# Designing a minibinder for an ArsR family regulator

The target was an ArsR family transcriptional regulator from Paraburkholderia terrae, possibly a single domain of it.

Target sequence: MPALPRHDRLPDGSAQFQIVNEINIDVIHKALANPVRRNILGWLRSPQAYFQDQEFPLDFGVCAKSIDRRCGLAQSTVSEHLKTLLSANLITSRRISQCVFFNRNESVIQAFLKHAHAKL

Starting binder sequence: QYIYDRLKRIIRRLLRQLQEEARQDGQQDDAEARAVREWAQAFQQLDQQQRDQRQQGNSRRRERLLTLFFRLYRRMRRQLRRIQRRRRAA

All structures and binding effects described here came from computation, not from experiment.

## Trial 1: R to T at position 6, L to I at position 66

The changed binder was predicted to bind more tightly than the starting design. In its first helix, R6 had hydrogen-bonded to the backbone of target D59 and rested against target F60. The shorter T6 gave up that bond but lay against both residues, while binder R9 gained a salt bridge to D59. In the third helix, I66 only grazed target I96, which L66 had packed against, and binder F70 reached target F101. The new contacts may have outweighed the losses. Both changes were kept.

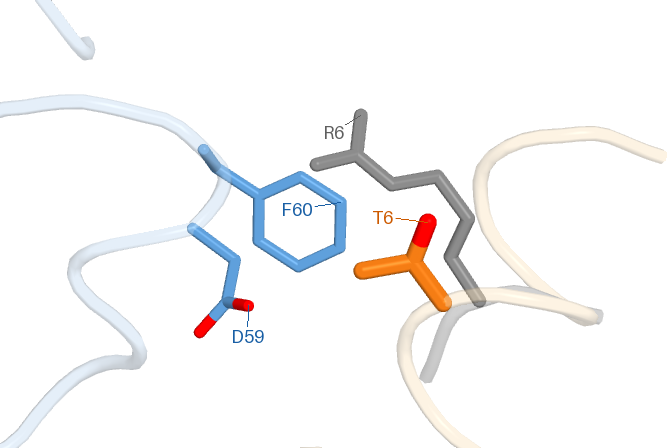
R to T at position 6 beside target D59 and F60, with the old side chain gray, the new one orange and target residues blue. The close-ups each come from a single predicted structure, whose polar contacts are dashed; the text counts only contacts that most of the models share.

## Trial 2: K to I at position 8, T to D at position 67, F to M at position 70

The predicted effect was positive, and all three changes were carried forward. Position 8 had no lasting contact with the target before or after. D67 preserved the hydrogen bond from T67 to target S97. M70 lost the ring's contact with target F56 but still met P57, F60, I96, S97 and F101, and binder Y2 settled against F60. Flexible methionine may fit this largely hydrophobic patch more easily, though its contribution was not isolated.

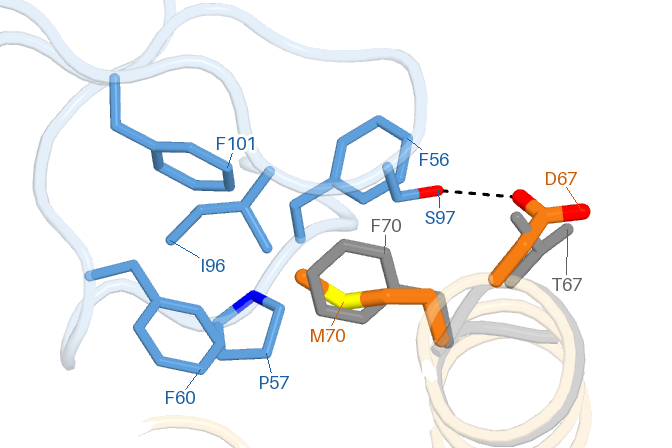
F to M at position 70 and T to D at position 67, with target F56, P57, F60, I96, S97 and F101.

## Trial 3: R to L at position 9, Y to A at position 73, R to M at position 77

This variant was predicted to bind much more weakly than the best design so far and was discarded. L9 could not replace the salt bridge to target D59. Y73 had covered target F56 and P57, whereas A73 only brushed P57. M77 lay against target E55, F56 and P57 but lacked the arginine's hydrogen bonds to the backbone of Q52 and Q54. Any of these losses could have mattered.

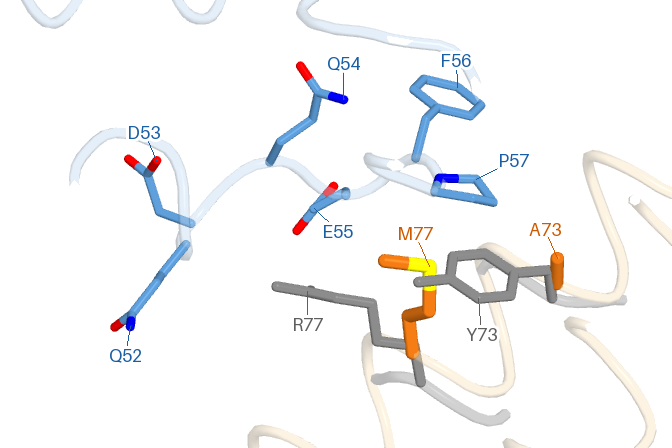
R to M at position 77 and Y to A at position 73, with target residues Q52 through P57.

## Trial 4: D to N at position 67, Y to R at position 73

Predicted binding was far weaker, and neither change was kept. The variant had no reliable placement on the target, so its contacts could not be read. Asparagine can still form hydrogen bonds like the one D67 made to target S97. The likelier problem was replacing the ring that lay on target F56 and P57 with a long, charged side chain.

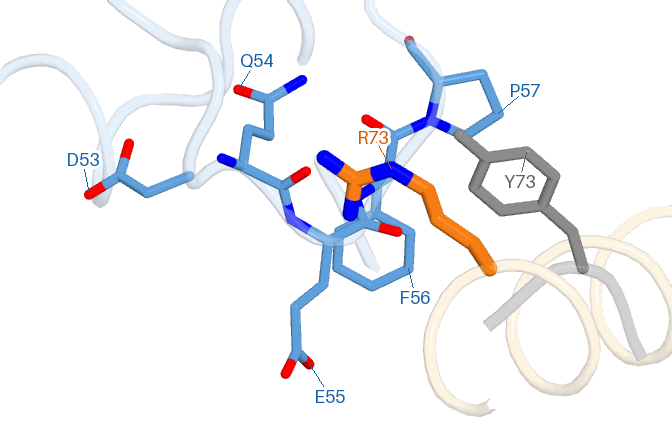
Y to R at position 73, overlaid on the earlier design's pose near target D53 through P57.

## Trial 5: Y to F at position 2, R to F at position 81

The predicted effect was negative, so the pair was dropped. F2 touched target F60 just as Y2 had, and F81 lost only a marginal contact with target Q52. Elsewhere, binder I3 left target R94, and binder M70 traded target I96 for F56. These small shifts did not clearly explain the result.

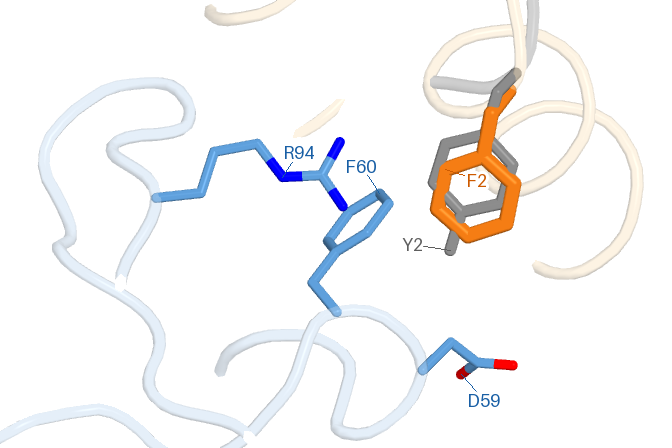
Y to F at position 2, with target D59, F60 and R94.

## Trial 6: T to V at position 6, R to Q at position 9, Y to Q at position 73

Together these changes were predicted to weaken binding greatly, and they were set aside. No dependable pose emerged. Valine resembles threonine in shape and might have kept its contact with target F60, but glutamine could supply neither the charge that R9 paired with target D59 nor the flat face that Y73 offered target F56 and P57.

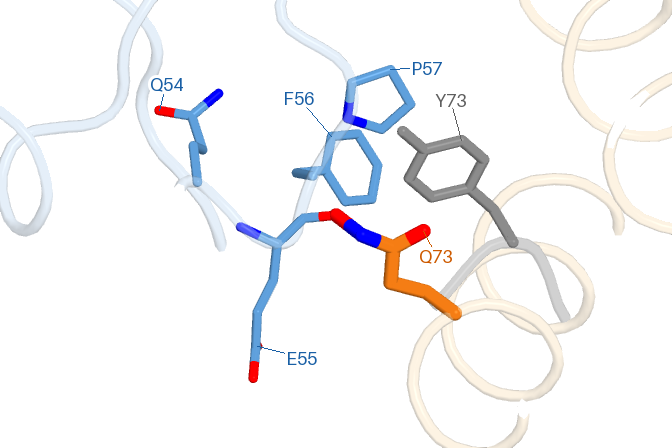
Y to Q at position 73, with target Q54, E55, F56 and P57.

## Trial 7: I to S at position 10, Y to H at position 73, R to A at position 77

The binder was predicted to bind more tightly, and this became the best design so far. H73 kept a ring against target F56 and P57 and added a hydrogen bond to the backbone of E55. A77 still touched E55, although the backbone bonds to target Q52 and Q54 were gone. S10 stayed on target P57, now joined by binder T6 and L7, while binder M70 shifted from target P57 and F60 to F56. The smaller side chains may have let the helices settle differently around this loop, with histidine combining packing and polar bonding.

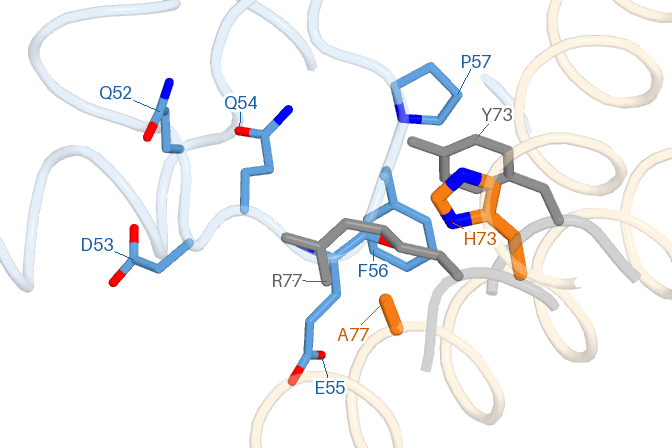
Y to H at position 73 and R to A at position 77, with target Q52 through P57.

## Trial 8: L to R at position 7, R to I at position 78

A large loss of binding was predicted, with no trustworthy pose, and the changes were not adopted. Arginine put a charge where L7 had nestled against the nonpolar target residues P57 and F60. Isoleucine removed the charge with which R78 had formed a salt bridge to target E55. Both mismatches could have contributed.

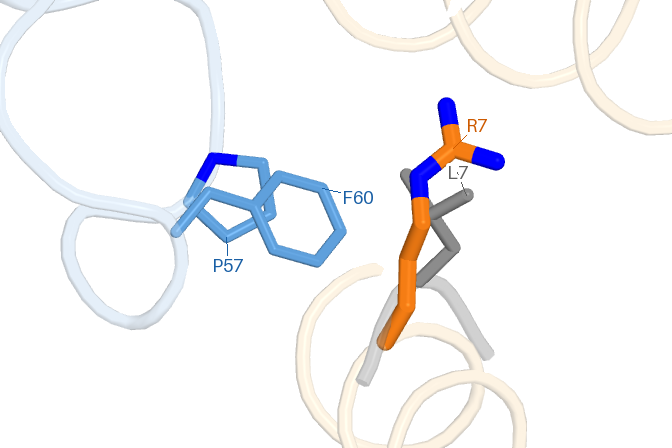
L to R at position 7, overlaid on the earlier design's pose beside target P57 and F60.

## Trial 9: Y to G at position 2, R to M at position 81, Q to R at position 84

Predicted binding was essentially unchanged, and the best design so far stayed in place. G2 lost the tyrosine's contact with target F60 and its hydrogen bond to the backbone of D59. M81 rested on target D53, giving up a bond to its backbone and a salt bridge to E55. Position 84 made no steady contact either way. The lost interactions, at the edges of the interface, appeared dispensable.

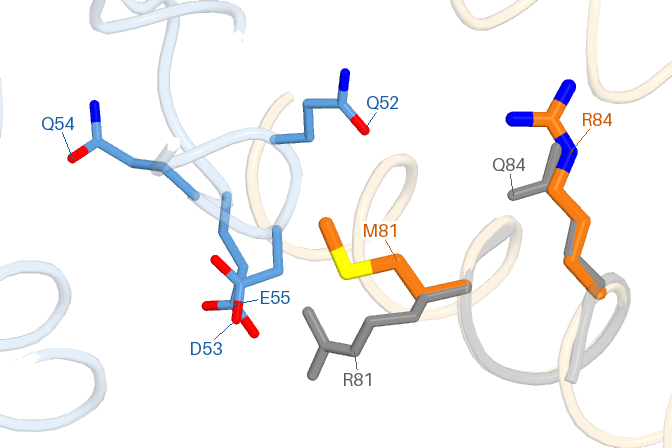
R to M at position 81 and Q to R at position 84, with target Q52 through E55.

## Trial 10: T to Y at position 6, L to Y at position 7

This pair had a strongly negative predicted effect and was rejected. T6 and L7 had fitted against target P57 and F60, with T6 also touching D59. Adjacent tyrosines may have crowded that surface, but the pose was too uncertain to show it.

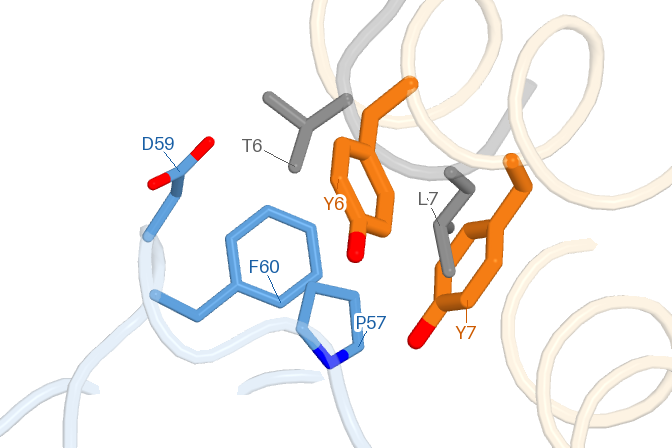
T to Y at position 6 and L to Y at position 7, with target P57, D59 and F60.

## Trial 11: I to T at position 3, Q to N at position 53

The predicted effect was neutral, and the changes were not kept. T3 still met target F60 but no longer reached I96 as isoleucine had, suggesting that this contact mattered little. Binder position 53, in the second helix, did not engage the target in either form.

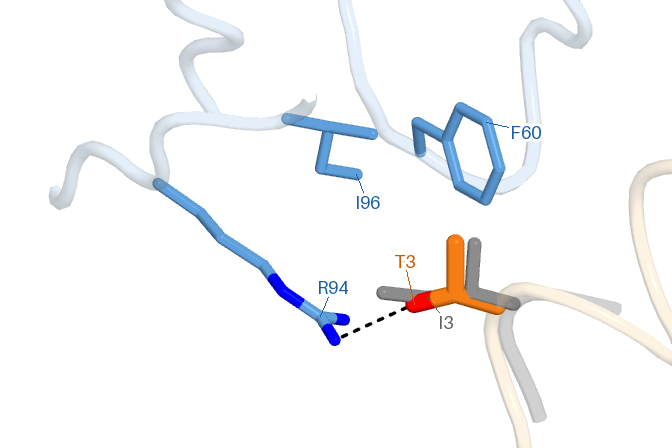
I to T at position 3, with target F60, R94 and I96.

## Trial 12: L to A at position 7, I to G at position 66, M to F at position 70

The variant was predicted to bind far more weakly and went no further. It could not be placed reliably. Alanine removed most of the side chain that met target P57 and F60, and glycine may have loosened the third helix near target I96. F70 had been compatible with the F56, I96 and F101 patch in earlier designs, so the other changes were the stronger suspects.

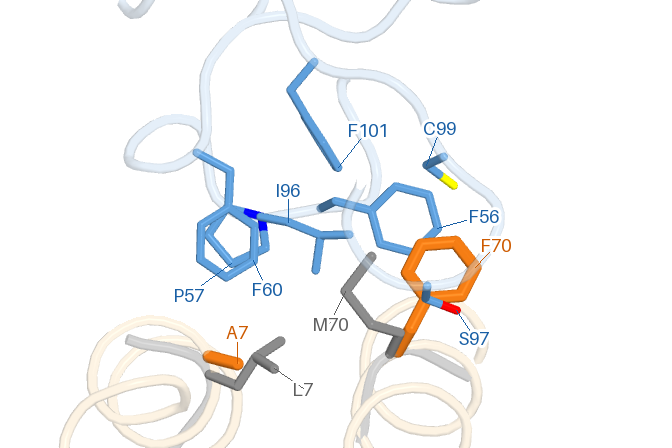
M to F at position 70 and L to A at position 7, overlaid on the earlier pose with target F56, P57, F60, I96, S97, C99 and F101.

## Trial 13: S to T at position 10, R to P at position 78

Modelled binding fell sharply, leaving no credible pose, and both changes were abandoned. Threonine added only a methyl group beside target P57, at a position that had once held isoleucine. Proline was the more probable cause, since it removed the salt bridge to target E55 and tends to break helices.

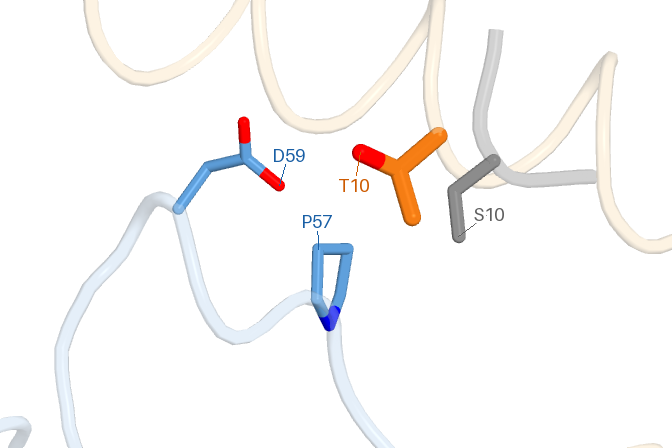
S to T at position 10, overlaid on the earlier design's pose near target P57 and D59.

## Trial 14: Y to D at position 2, R to K at position 74, A to F at position 77

This variant was predicted to bind about as tightly as the best design so far and did not replace it. D2 lost contact with the target, while K74 lay along target E55 and F56 as arginine had. F77 spread across target D53, Q54 and E55. Binder R81 swapped its bonds to target D53 and E55 for one to the backbone of Q52. Position 77 apparently had room for a large side chain, without a net benefit here.

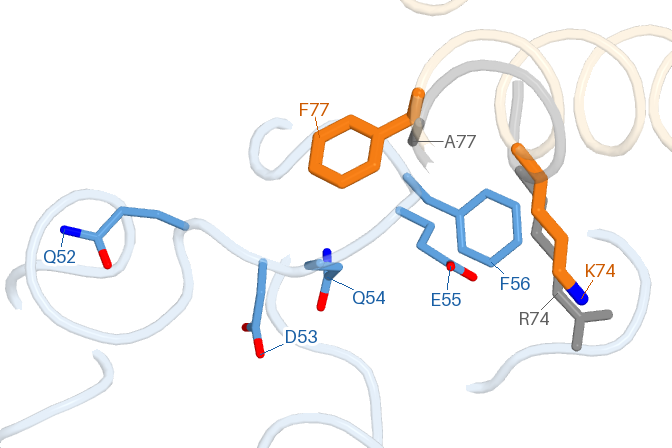
A to F at position 77 and R to K at position 74, with target Q52 through F56.

## Trial 15: L to M at position 7, M to L at position 70, A to N at position 77

Weaker binding was predicted, so the changes were left behind. M7 held target F60 but lost P57, as binder T6 also did. L70 kept target F56 and I96 without reaching S97 or F101, and N77 touched target E55 as alanine had. Positions 7 and 70 both stayed hydrophobic yet covered less of the target, suggesting that shape mattered too.

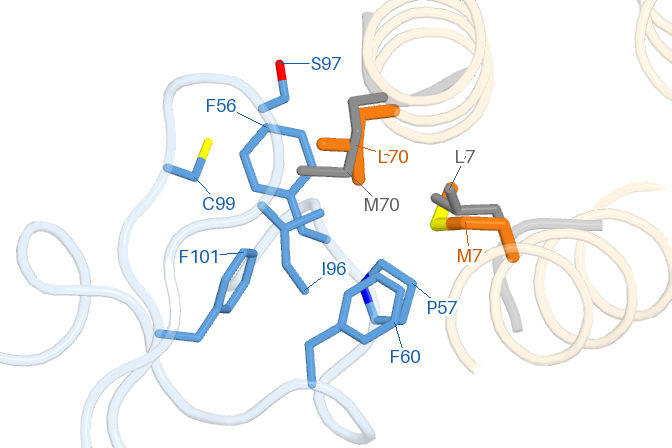
M to L at position 70 and L to M at position 7, with target F56, P57, F60, I96, S97, C99 and F101.

## Trial 16: Y to H at position 2, D to E at position 67

These changes made little predicted difference and were not retained. H2 lost the contacts with target D59 and F60. The longer E67 merely skimmed target S97 and Q98, so the hydrogen bond from D67 to S97 did not appear essential.

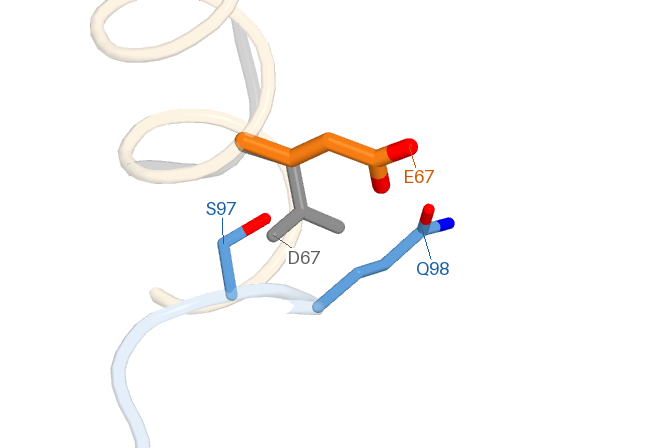
D to E at position 67, with target S97 and Q98.

## Trial 17: L to V at position 7, A to G at position 77, R to E at position 78

The predicted effect was strongly negative, and the variant was discarded. V7 lost target P57 and scarcely reached F60, while G77 lost target E55. E78 replaced the salt bridge to E55 with a like-charge pairing that was probably repulsive. The bridge from binder R9 to target D59 also disappeared, so both contacting helices had lost interactions.

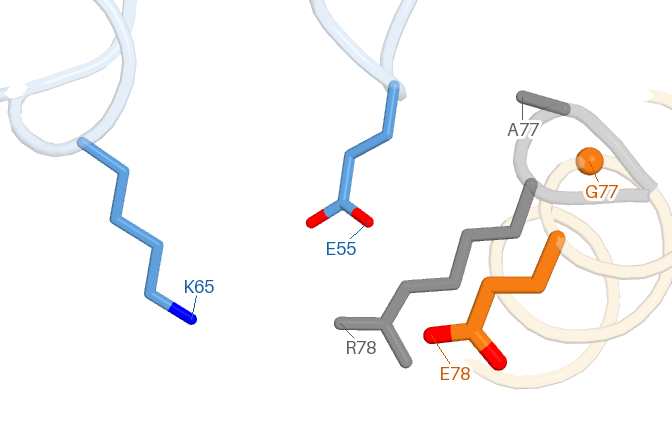
R to E at position 78 and A to G at position 77, with target E55 and K65.

## Trial 18: L to Y at position 7, A to I at position 77

The binder was predicted to bind much more weakly, and the pair was not kept. Y7 still met target P57 and F60, and I77 still met E55. However, binder I3 left target F60, binder Y2 moved its hydrogen bond from target D59 to R94, and binder D67 lost its bond to target S97. The bulkier tyrosine may have displaced its neighbors, though the contacts alone did not explain so large a drop.

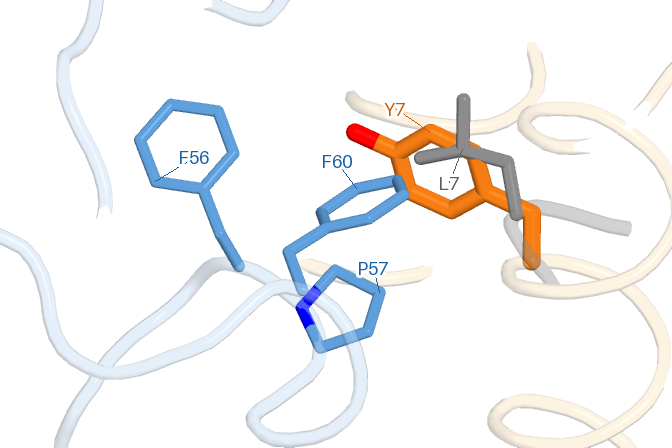
L to Y at position 7, with target F56, P57 and F60.

## The final design

The best design overall came from trial 7 and carried the changes from trials 1, 2 and 7. It was predicted to bind far more tightly than the starting design, with a confidently modelled interface.

Final binder sequence: QYIYDTLIRSIRRLLRQLQEEARQDGQQDDAEARAVREWAQAFQQLDQQQRDQRQQGNSRRRERLIDLFMRLHRRMARQLRRIQRRRRAA

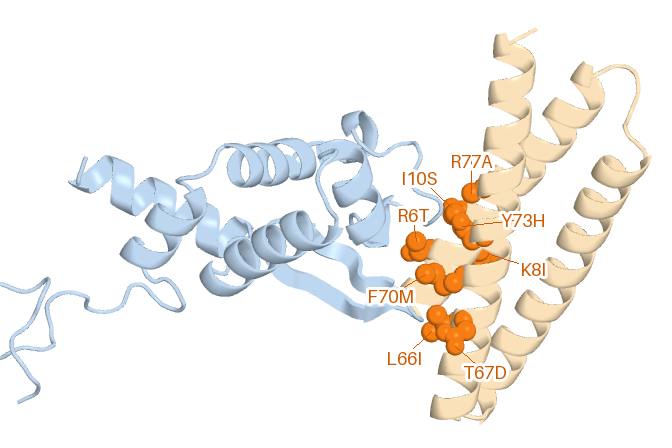
The final complex, with the target pale blue, the binder pale orange and side chains that differ from the start shown as orange spheres.

## What this target wants from a binder

The predictions favored close packing around target F56, P57, F60, I96 and F101, flanked by positive charges facing E55 and D59. Every trial combined changes, so preferences at single positions remain inferences.

In the binder's first helix, they favored leucine at position 7, against target P57 and F60. Every variant replacing it, whether with a smaller, larger, more flexible or charged residue, was predicted to bind more weakly. Compact T6 and S10 suited the same surface, and R9 paired with target D59, although it was only ever replaced alongside position 73.

In the third helix, they favored methionine at position 70 for its reach across the hydrophobic patch, and a ring at position 73 over target F56 and P57, with histidine also bonding to the backbone of E55. Arginine at position 78 supplied a salt bridge to E55, and a long basic side chain at position 74 lay along E55 and F56. Alanine sufficed at position 77. Binder positions 2, 3, 67 and 81 each tolerated some substitution.

The predictions argued against crowding positions 6 and 7, removing the ring at 73, placing an acidic or uncharged residue at 78, and introducing glycine or proline into the third helix along the interface.